# Substitutions in a nanobody against a phage protein

An acidic protein surface poses a particular chemical problem. Its carboxylates are comfortable in water, so a binder must compensate any that it buries while also fitting the nonpolar groups between them. Here such a site, on a phage protein, was approached with a nanobody. All structures and outcomes were computed, so every effect on binding is a prediction.

Target: MPEQKIVFIQQAPVIRDENGFFQHPDMPDFDEGDGEKCKAWVAEQALEVGMVELEYASDKAVADRYFEAGDPDCSYWEPDRPDGEGWFCLAIHDTDDGPVCWWARRVVTP

Starting nanobody: DVQLQESGGGLVQAGGSLRLSCAASGSTSSIHIRGWWRQAPGKEREFVARILKSGNIRLADSVKGRFTISIDSAENTLALQMNRLKPEDTAVYYCFAVSGSAYWGQGTQVTVSS

Modelled complex:
């Protein structure tokens, strides 16, 4: 059985599309039902992940703007960064409850 | 291709009630219909009510206490119950969904006579 060298995902420039959505180029495409596969990948990558939702953005005017507009554009939303250092963006994508942003950082062993 | 279709509009006396419904059809008919907007003659389209899949509901201040929004998950339809209607509620009412792109219904006319 050949030994596989894990390539660890690194921070990449966040290039948001015309609606403000983004997926890190090295993040696998996970379908509905891939929750266990996603958890395994996160563990394999030694990542801590955090999700922030536009619905609960600290800037309430931004949330109201999005949900009262008639379009999917969240490009003006600057997702709240979780507390601590080392966070980089994995994805900004739409959901049934509005846009979400996935943040990740490497698990740090002291 | 997704199409949204409103129904239930009509002419009603001030103080009356109407119930609007919105259904999706097409290749992604399981799309989540987010809410209702309206447009009165000569005015900009304005937000009326929304309901997220989480159950989070928001209503415009002008309709709070009079309008109720709900989902019929068995029919995958969105309803807007409008009570104590006022002439100011006269407008074309549209439902709205997002799935990569924005999808608007064709609109249903609500006319409230004084």
């Amino acid at each position: 059985m050949p030994e596989q060298k894990i390539v660890f995902i690194q921070q990449a420039p966040v290039i948001r599309d015309e609606n403000g959505f983004f997926q890190h180029p090295d993040m696998p495409d996970f379908d509905e039902g891939d929750g266990e596969k996603c958890k395994a990948w996160v563990a394999e990558q030694a990542l801590e992940v955090g999700m922030v939702e536009l619905e609960y953005a600290s800037d309430k005017a931004v949330a109201d703007r999005y949900f009262e507009a008639g379009d999917p554009d969240c490009s003006y939303w600057e997702p709240d960064r979780p507390d601590g250092e080392g966070w980089f963006c994995l994805a900004i994508h739409d959901t049934d409850d509005g846009p979400v942003c996935w943040w990740a950082r490497r698990v740090v062993t002291p | 291709d997704v199409q949204l279709q409103e129904s239930g509009g009509g002419l009603v006396q001030a103080g009356g009630s109407l119930r609007l419904s919105c259904a999706a059809s097409g290749s992604t008919s399981s799309i989540h219909i987010r809410g209702w907007w309206r447009q009165a003659p000569g005015k900009e389209r304005e937000f009326v009510a929304r309901i997220l899949k989480s159950g989070n509901i928001r209503l415009a201040d002008s309709v709070k206490g009079r309008f109720t929004i709900s989902i019929d998950s068995a029919e995958n339809t969105l309803a807007l119950q409008m009570n104590r209607l006022k002439p100011e509620d006269t407008a074309v009412y549209y439902c709205f969904a997002v799935s990569g792109s924005a999808y608007w219904g064709q609109g249903t006319q609500v006319t409230v006579s004084s």

Numbering is sequential along each chain, without an antibody scheme. At the start, the nanobody's CDR1 loop met target residues 94 to 96 and Tyr66, while CDR2 reached across target Glu55, Asp64, Phe67, Asp96 and Asp97. CDR3 lay against the target's Gly70 to Pro72 loop, and framework aromatics touched target Glu68 and Gly70. Each round made substitutions in the best design so far.

## Round 1: serine 54 to alanine, asparagine 56 to arginine

The predicted effect of these CDR2 substitutions was weaker binding. Ser54 had hydrogen-bonded through its backbone to target Asp97, and Asn56 had made a hydrogen bond to target Glu55. The variant could not be placed reliably, and neither substitution could be blamed individually.

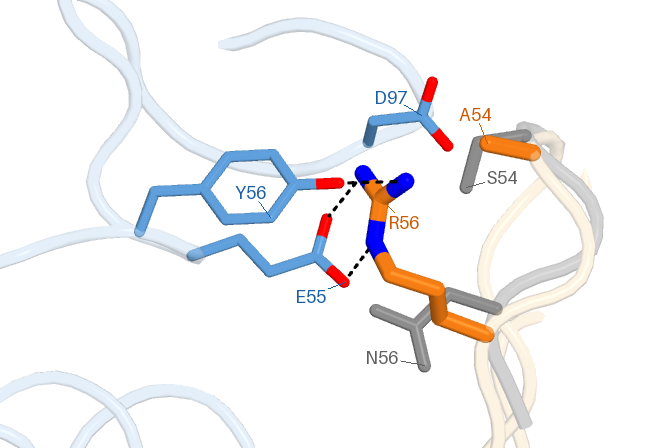
Serine 54 to alanine and asparagine 56 to arginine, near target Glu55 and Asp97, with old side chains gray, new ones orange and target residues blue. These views use one predicted model apiece and draw its polar contacts as dashes; a bond that most other predictions lack is treated as absent in the text.

## Round 2: arginine 50 to alanine

In a word, the prediction for this CDR2 substitution was neutral. Arg50 had packed against target Phe67, which alanine hardly reached. The nanobody's Arg58 took up contact with the ring, perhaps compensating. The starting design stayed in place.

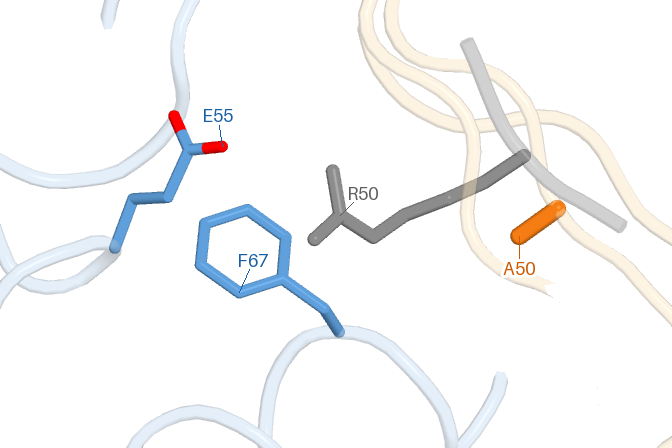
Arginine 50 to alanine, with target Glu55 and Phe67.

## Round 3: arginine 50 to lysine, glycine 100 to serine

With this pair, the nanobody likely ranked far below the best design so far. Lysine preserved the charge at 50, and Gly100 in CDR3 had only grazed target Asn19 and Pro72. No dependable pose emerged, and the earlier contacts did not explain why.

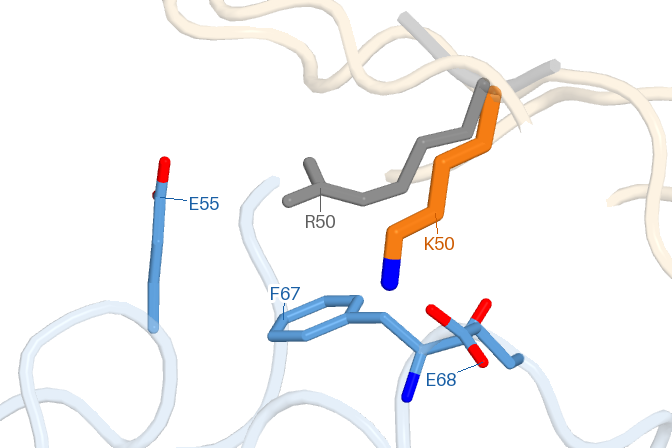
Arginine 50 to lysine, overlaid on the earlier pose near target Phe67 and Glu68.

## Round 4: arginine 58 to lysine, phenylalanine 96 to leucine

This variant was predicted to bind more avidly than the best design so far. In CDR2, Lys58 kept arginine's salt bridge to target Asp64 and added one to Glu68. In CDR3, the smaller Leu96 held target Gly70 but released Asp71. Bridging neighboring carboxylates plausibly helped, though the substitutions were not tested separately. Both were carried forward.

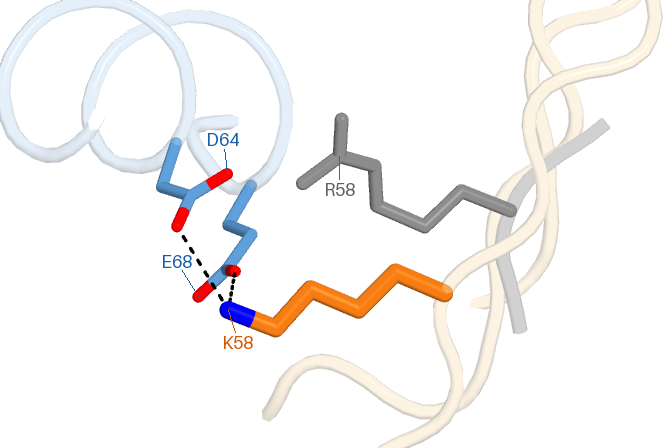
Arginine 58 to lysine, with target Asp64 and Glu68.

## Round 5: histidine 32 to lysine, arginine 50 to isoleucine, valine 98 to isoleucine

Per the model, this trio probably enhanced recognition of the target. In CDR1, His32 had by now only brushed target Asp96; lysine, longer and reliably charged, formed a salt bridge with it and packed against Thr95. Ile50 restored packing on target Phe67, which had faded in round 4. In CDR3, Ile98 extended valine's contact with target Pro72 to Gly70 and Asp71.

The pose also shifted, and Ser54 gained hydrogen bonds to the backbone of target Asp96. Credit could not be divided, and all three substitutions were kept.

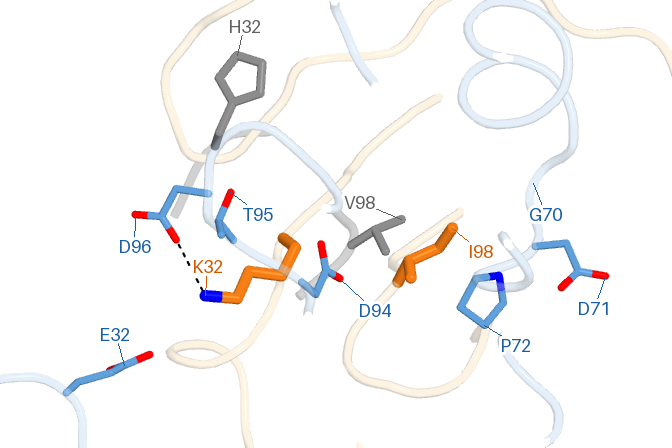
Valine 98 to isoleucine and histidine 32 to lysine, with target Gly70 to Pro72 and Asp94 to Asp96.

## Round 6: leucine 52 to arginine, lysine 53 to asparagine, isoleucine 98 to arginine

The expected effect here was much weaker binding. In CDR2, Arg52 retained leucine's packing and added a salt bridge to target Glu55, while Asn53 still touched target Asp96. Arg98 hydrogen-bonded to target Tyr66 and Ala69 but abandoned Gly70 and Pro72. Ser54 lost its bonds to the target's Asp96 backbone. The new polar contacts apparently could not repay the disturbed fit.

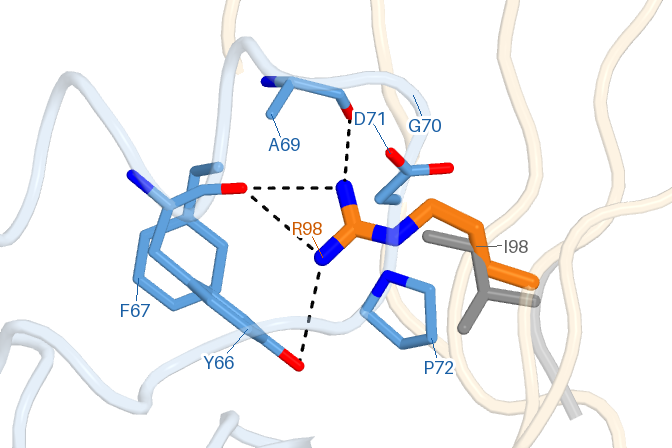
Isoleucine 98 to arginine, with target Tyr66 and Ala69 to Pro72.

## Round 7: lysine 32 to tyrosine, serine 54 to glutamine

Summed up briefly, the prediction was far worse, and the complex had no trustworthy pose. Tyrosine could not supply Lys32's salt bridge to target Asp96, and glutamine may have been too long for serine's close approach to Asp96 and Asp97. Either could have been responsible.

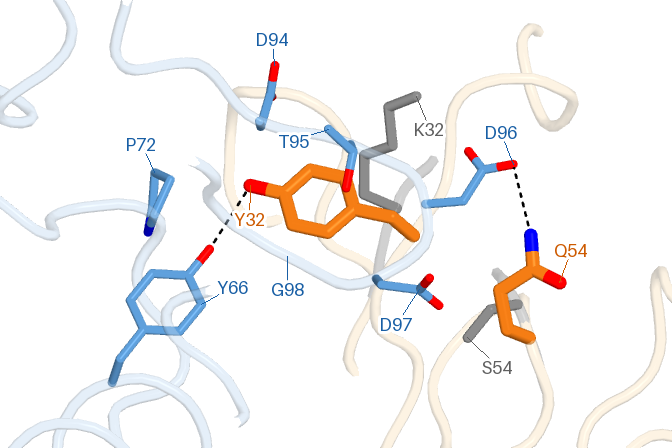
Lysine 32 to tyrosine and serine 54 to glutamine, near target Asp94 to Asp97.

## Round 8: asparagine 56 to arginine

With this substitution, now alone, the nanobody likely ranked well below the best design so far. Asn56 had hydrogen-bonded to target Glu55. Although arginine complemented that charge, no convincing pose resulted, suggesting that its bulk did not fit.

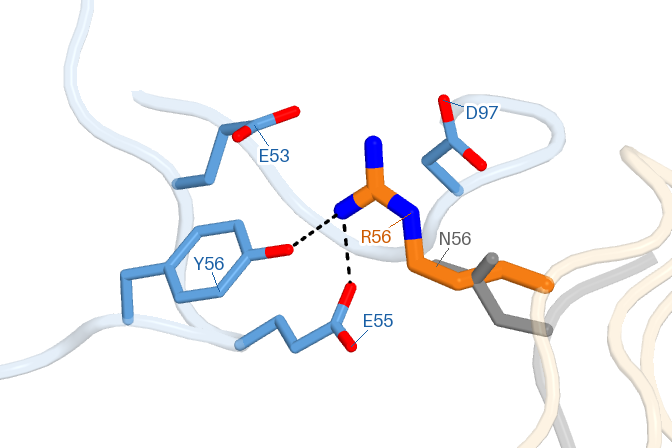
Asparagine 56 to arginine, near target Glu53, Glu55 and Asp97.

## Round 9: lysine 32 to threonine, serine 54 to arginine, leucine 96 to histidine

This variant was expected to bind far less avidly than the best design so far. Arg54 made salt bridges to target Glu53, Glu55 and Asp97, and His96 hydrogen-bonded to the target's Gly70 backbone. However, the salt bridge from 32 and the hydrogen bonds from 54 to target Asp96 disappeared. Exposed salt bridges compete with water and may have been poor replacements.

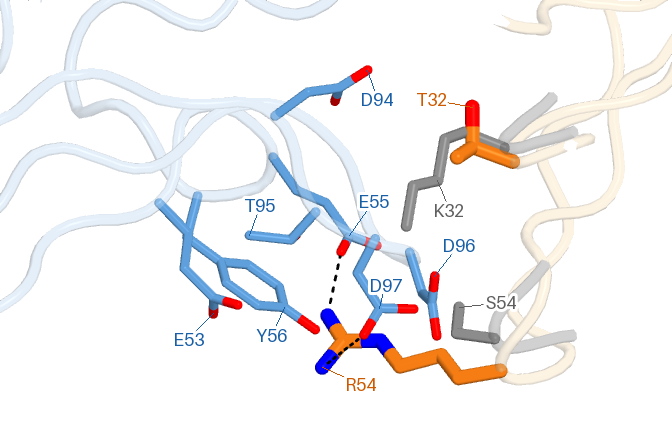
Serine 54 to arginine and lysine 32 to threonine, with target Glu53, Glu55, Asp96 and Asp97.

## Round 10: asparagine 56 to tyrosine, leucine 96 to threonine, alanine 102 to glutamine

Per the model, these substitutions probably impaired recognition severely, leaving the pose uncertain. Tyrosine put bulk beside target Glu55, threonine shortened the side chain that had covered target Gly70, and glutamine enlarged a CDR3 residue at the rim. Their effects could not be separated.

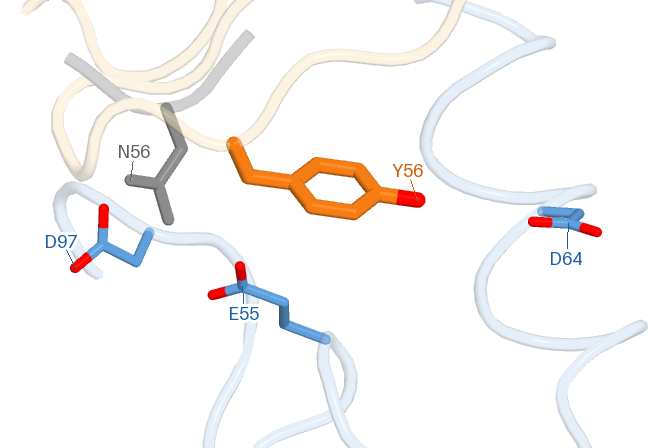
Asparagine 56 to tyrosine, near target Glu55, Asp64 and Asp97.

## Round 11: leucine 52 to phenylalanine, lysine 58 to arginine, serine 101 to aspartate

The computed effect was much weaker binding, with no reliable pose. Leu52 had fitted against target Phe67 and Asp97, where a rigid ring might crowd. Arg58 reversed part of round 4, and Asp101 in CDR3 brought negative charge toward an acidic surface. Any of these might have contributed.

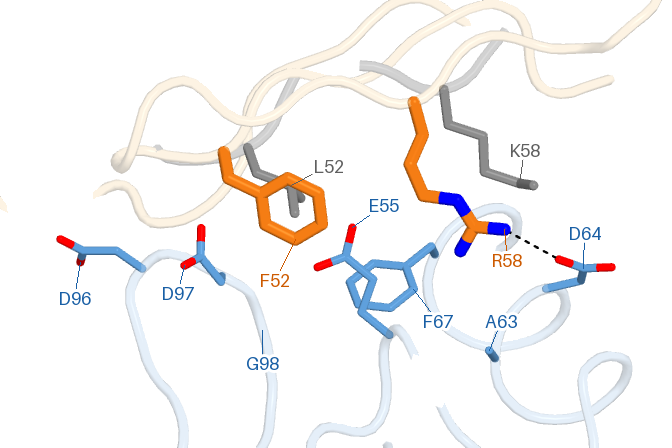
Lysine 58 to arginine and leucine 52 to phenylalanine, near target Asp64, Phe67 and Asp97.

## Round 12: isoleucine 50 to threonine

The short verdict on predicted binding was far worse. Ile50 had packed on target Phe67, and the threonine variant could not be positioned with confidence. A hydroxyl may have suited the ring poorly. Since alanine had been tolerated in the starting design, the cost probably reflected polarity or the shifted pose more than size alone.

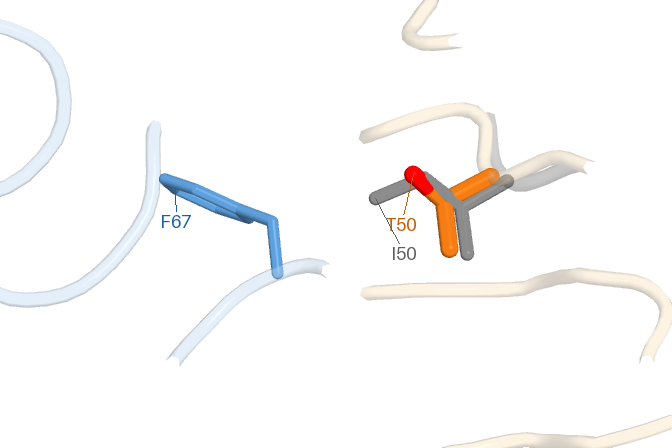
Isoleucine 50 to threonine, beside target Phe67.

## Round 13: leucine 52 to isoleucine, serine 54 to aspartate, isoleucine 98 to leucine

With these substitutions, the nanobody likely ranked far below the best design so far. Ile52 preserved leucine's contacts, but Leu98 touched only target Asp71. Asp54 made no lasting contact, plausibly repelled by target Asp96 and Asp97, and Lys32 lost its salt bridge. No single cause was isolated.

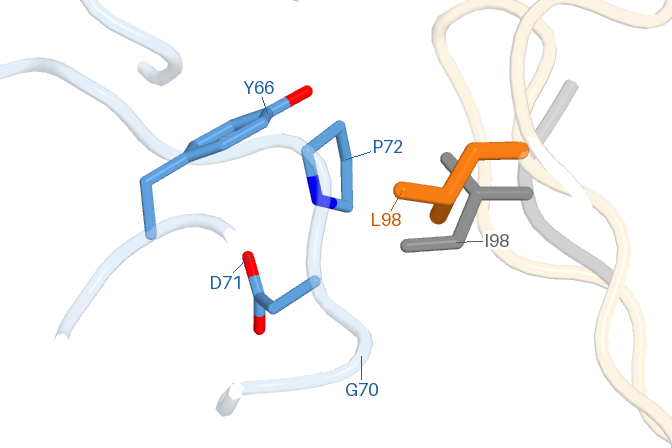
Isoleucine 98 to leucine, with target Tyr66 and Gly70 to Pro72.

## Round 14: leucine 52 to glycine

The glycine variant was predicted to bind much less avidly than the best design so far, and its placement was doubtful. Removing the side chain took away packing against target Phe67 and Asp97 and may also have loosened CDR2.

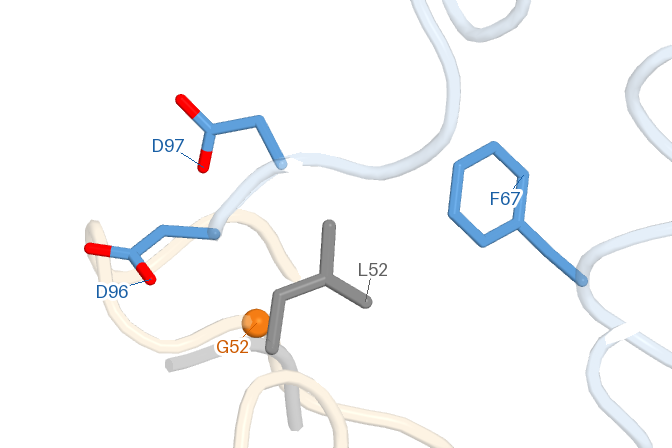
Leucine 52 to glycine, near target Phe67, Asp96 and Asp97.

## Round 15: glycine 100 to lysine

Per the model, this substitution probably improved recognition. Where glycine had scarcely touched the target, Lys100 hydrogen-bonded through its backbone to target Asn19. No salt bridge appeared, so lysine may have helped by steadying CDR3 or through general attraction to the acidic surface. It was carried forward.

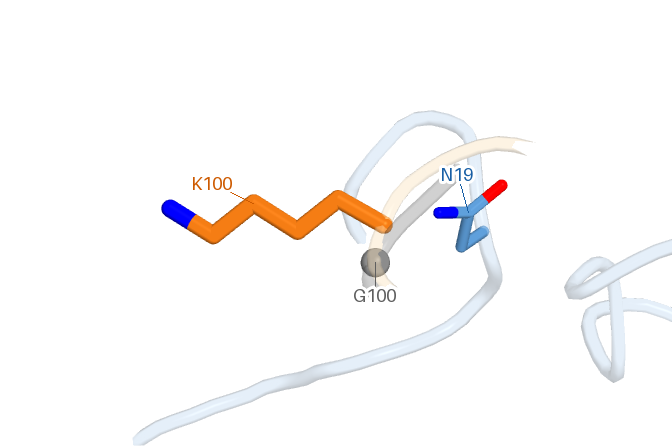
Glycine 100 to lysine, with target Asn19.

## Round 16: asparagine 56 to threonine

Binding was predicted to be neither stronger nor weaker. Threonine gave up the hydrogen bond to target Glu55 and only skimmed Glu55 and Asp97. Read alongside round 8, this suggested that compactness mattered more than the bond. Asn56 was retained.

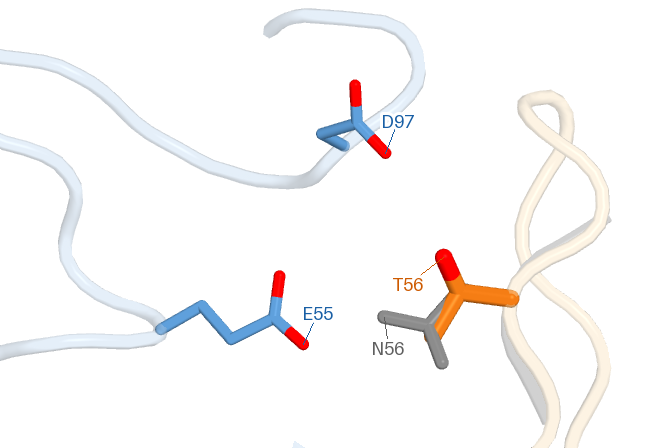
Asparagine 56 to threonine, with target Glu55 and Asp97.

## Round 17: alanine 102 to phenylalanine

Put briefly, the prediction was far worse. Ala102 had lain just within reach of target Gly70 and Pro72, and phenylalanine yielded no credible pose. A light contact evidently need not mean room for a ring.

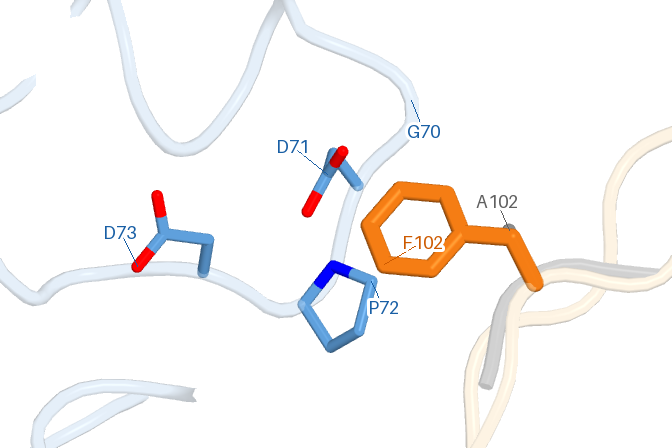
Alanine 102 to phenylalanine, overlaid on the earlier pose near target Gly70 to Asp73.

## The resulting design

The best design overall came from round 15 and carried Lys32, Ile50, Lys58, Leu96, Ile98 and Lys100. Its predicted binding was far better than that of the starting nanobody, although the modeled interface was only moderately certain. In that model, Lys58 paired with target Glu55 and packed on Phe67, so its earlier partners were not fixed.

Final nanobody: DVQLQESGGGLVQAGGSLRLSCAASGSTSSIKIRGWWRQAPGKEREFVAIILKSGNIKLADSVKGRFTISIDSAENTLALQMNRLKPEDTAVYYCLAISKSAYWGQGTQVTVSS

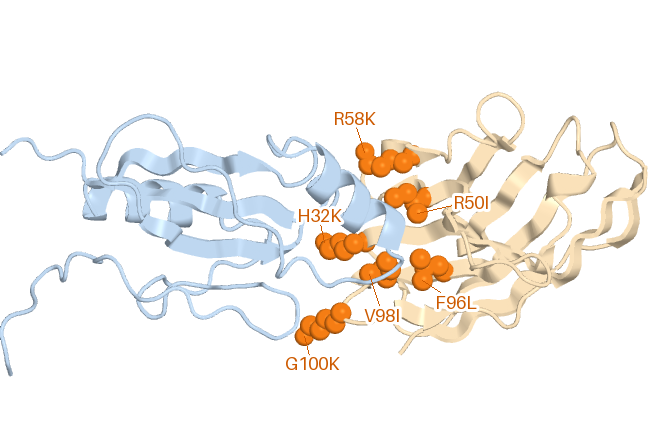
The final complex, with the target pale blue, the nanobody pale orange and the substituted side chains as orange spheres.

## What this target wants from a binder

The predictions favored aliphatic packing accompanied by well-placed lysines. Target Phe67 was best served by the nanobody's Ile50 and Leu52, and the target's Gly70 to Pro72 loop by Leu96 and Ile98, with framework Trp37 and Phe47 against target Glu68. Around target Asp96 and Asp97, the favored arrangement was Lys32 for charge and a small Ser54 for close hydrogen bonding. Lysine also suited 58 and 100, while 56 accepted a compact polar residue. The preferences at 32, 54, 58, 96 and 98 rested on combined substitutions and were less certain.

The predictions argued most directly against threonine at 50, glycine at 52, arginine at 56 and phenylalanine at 102, and more tentatively against added aspartates. Despite the site's acidity, they did not favor extra salt bridges gained at the expense of close fit.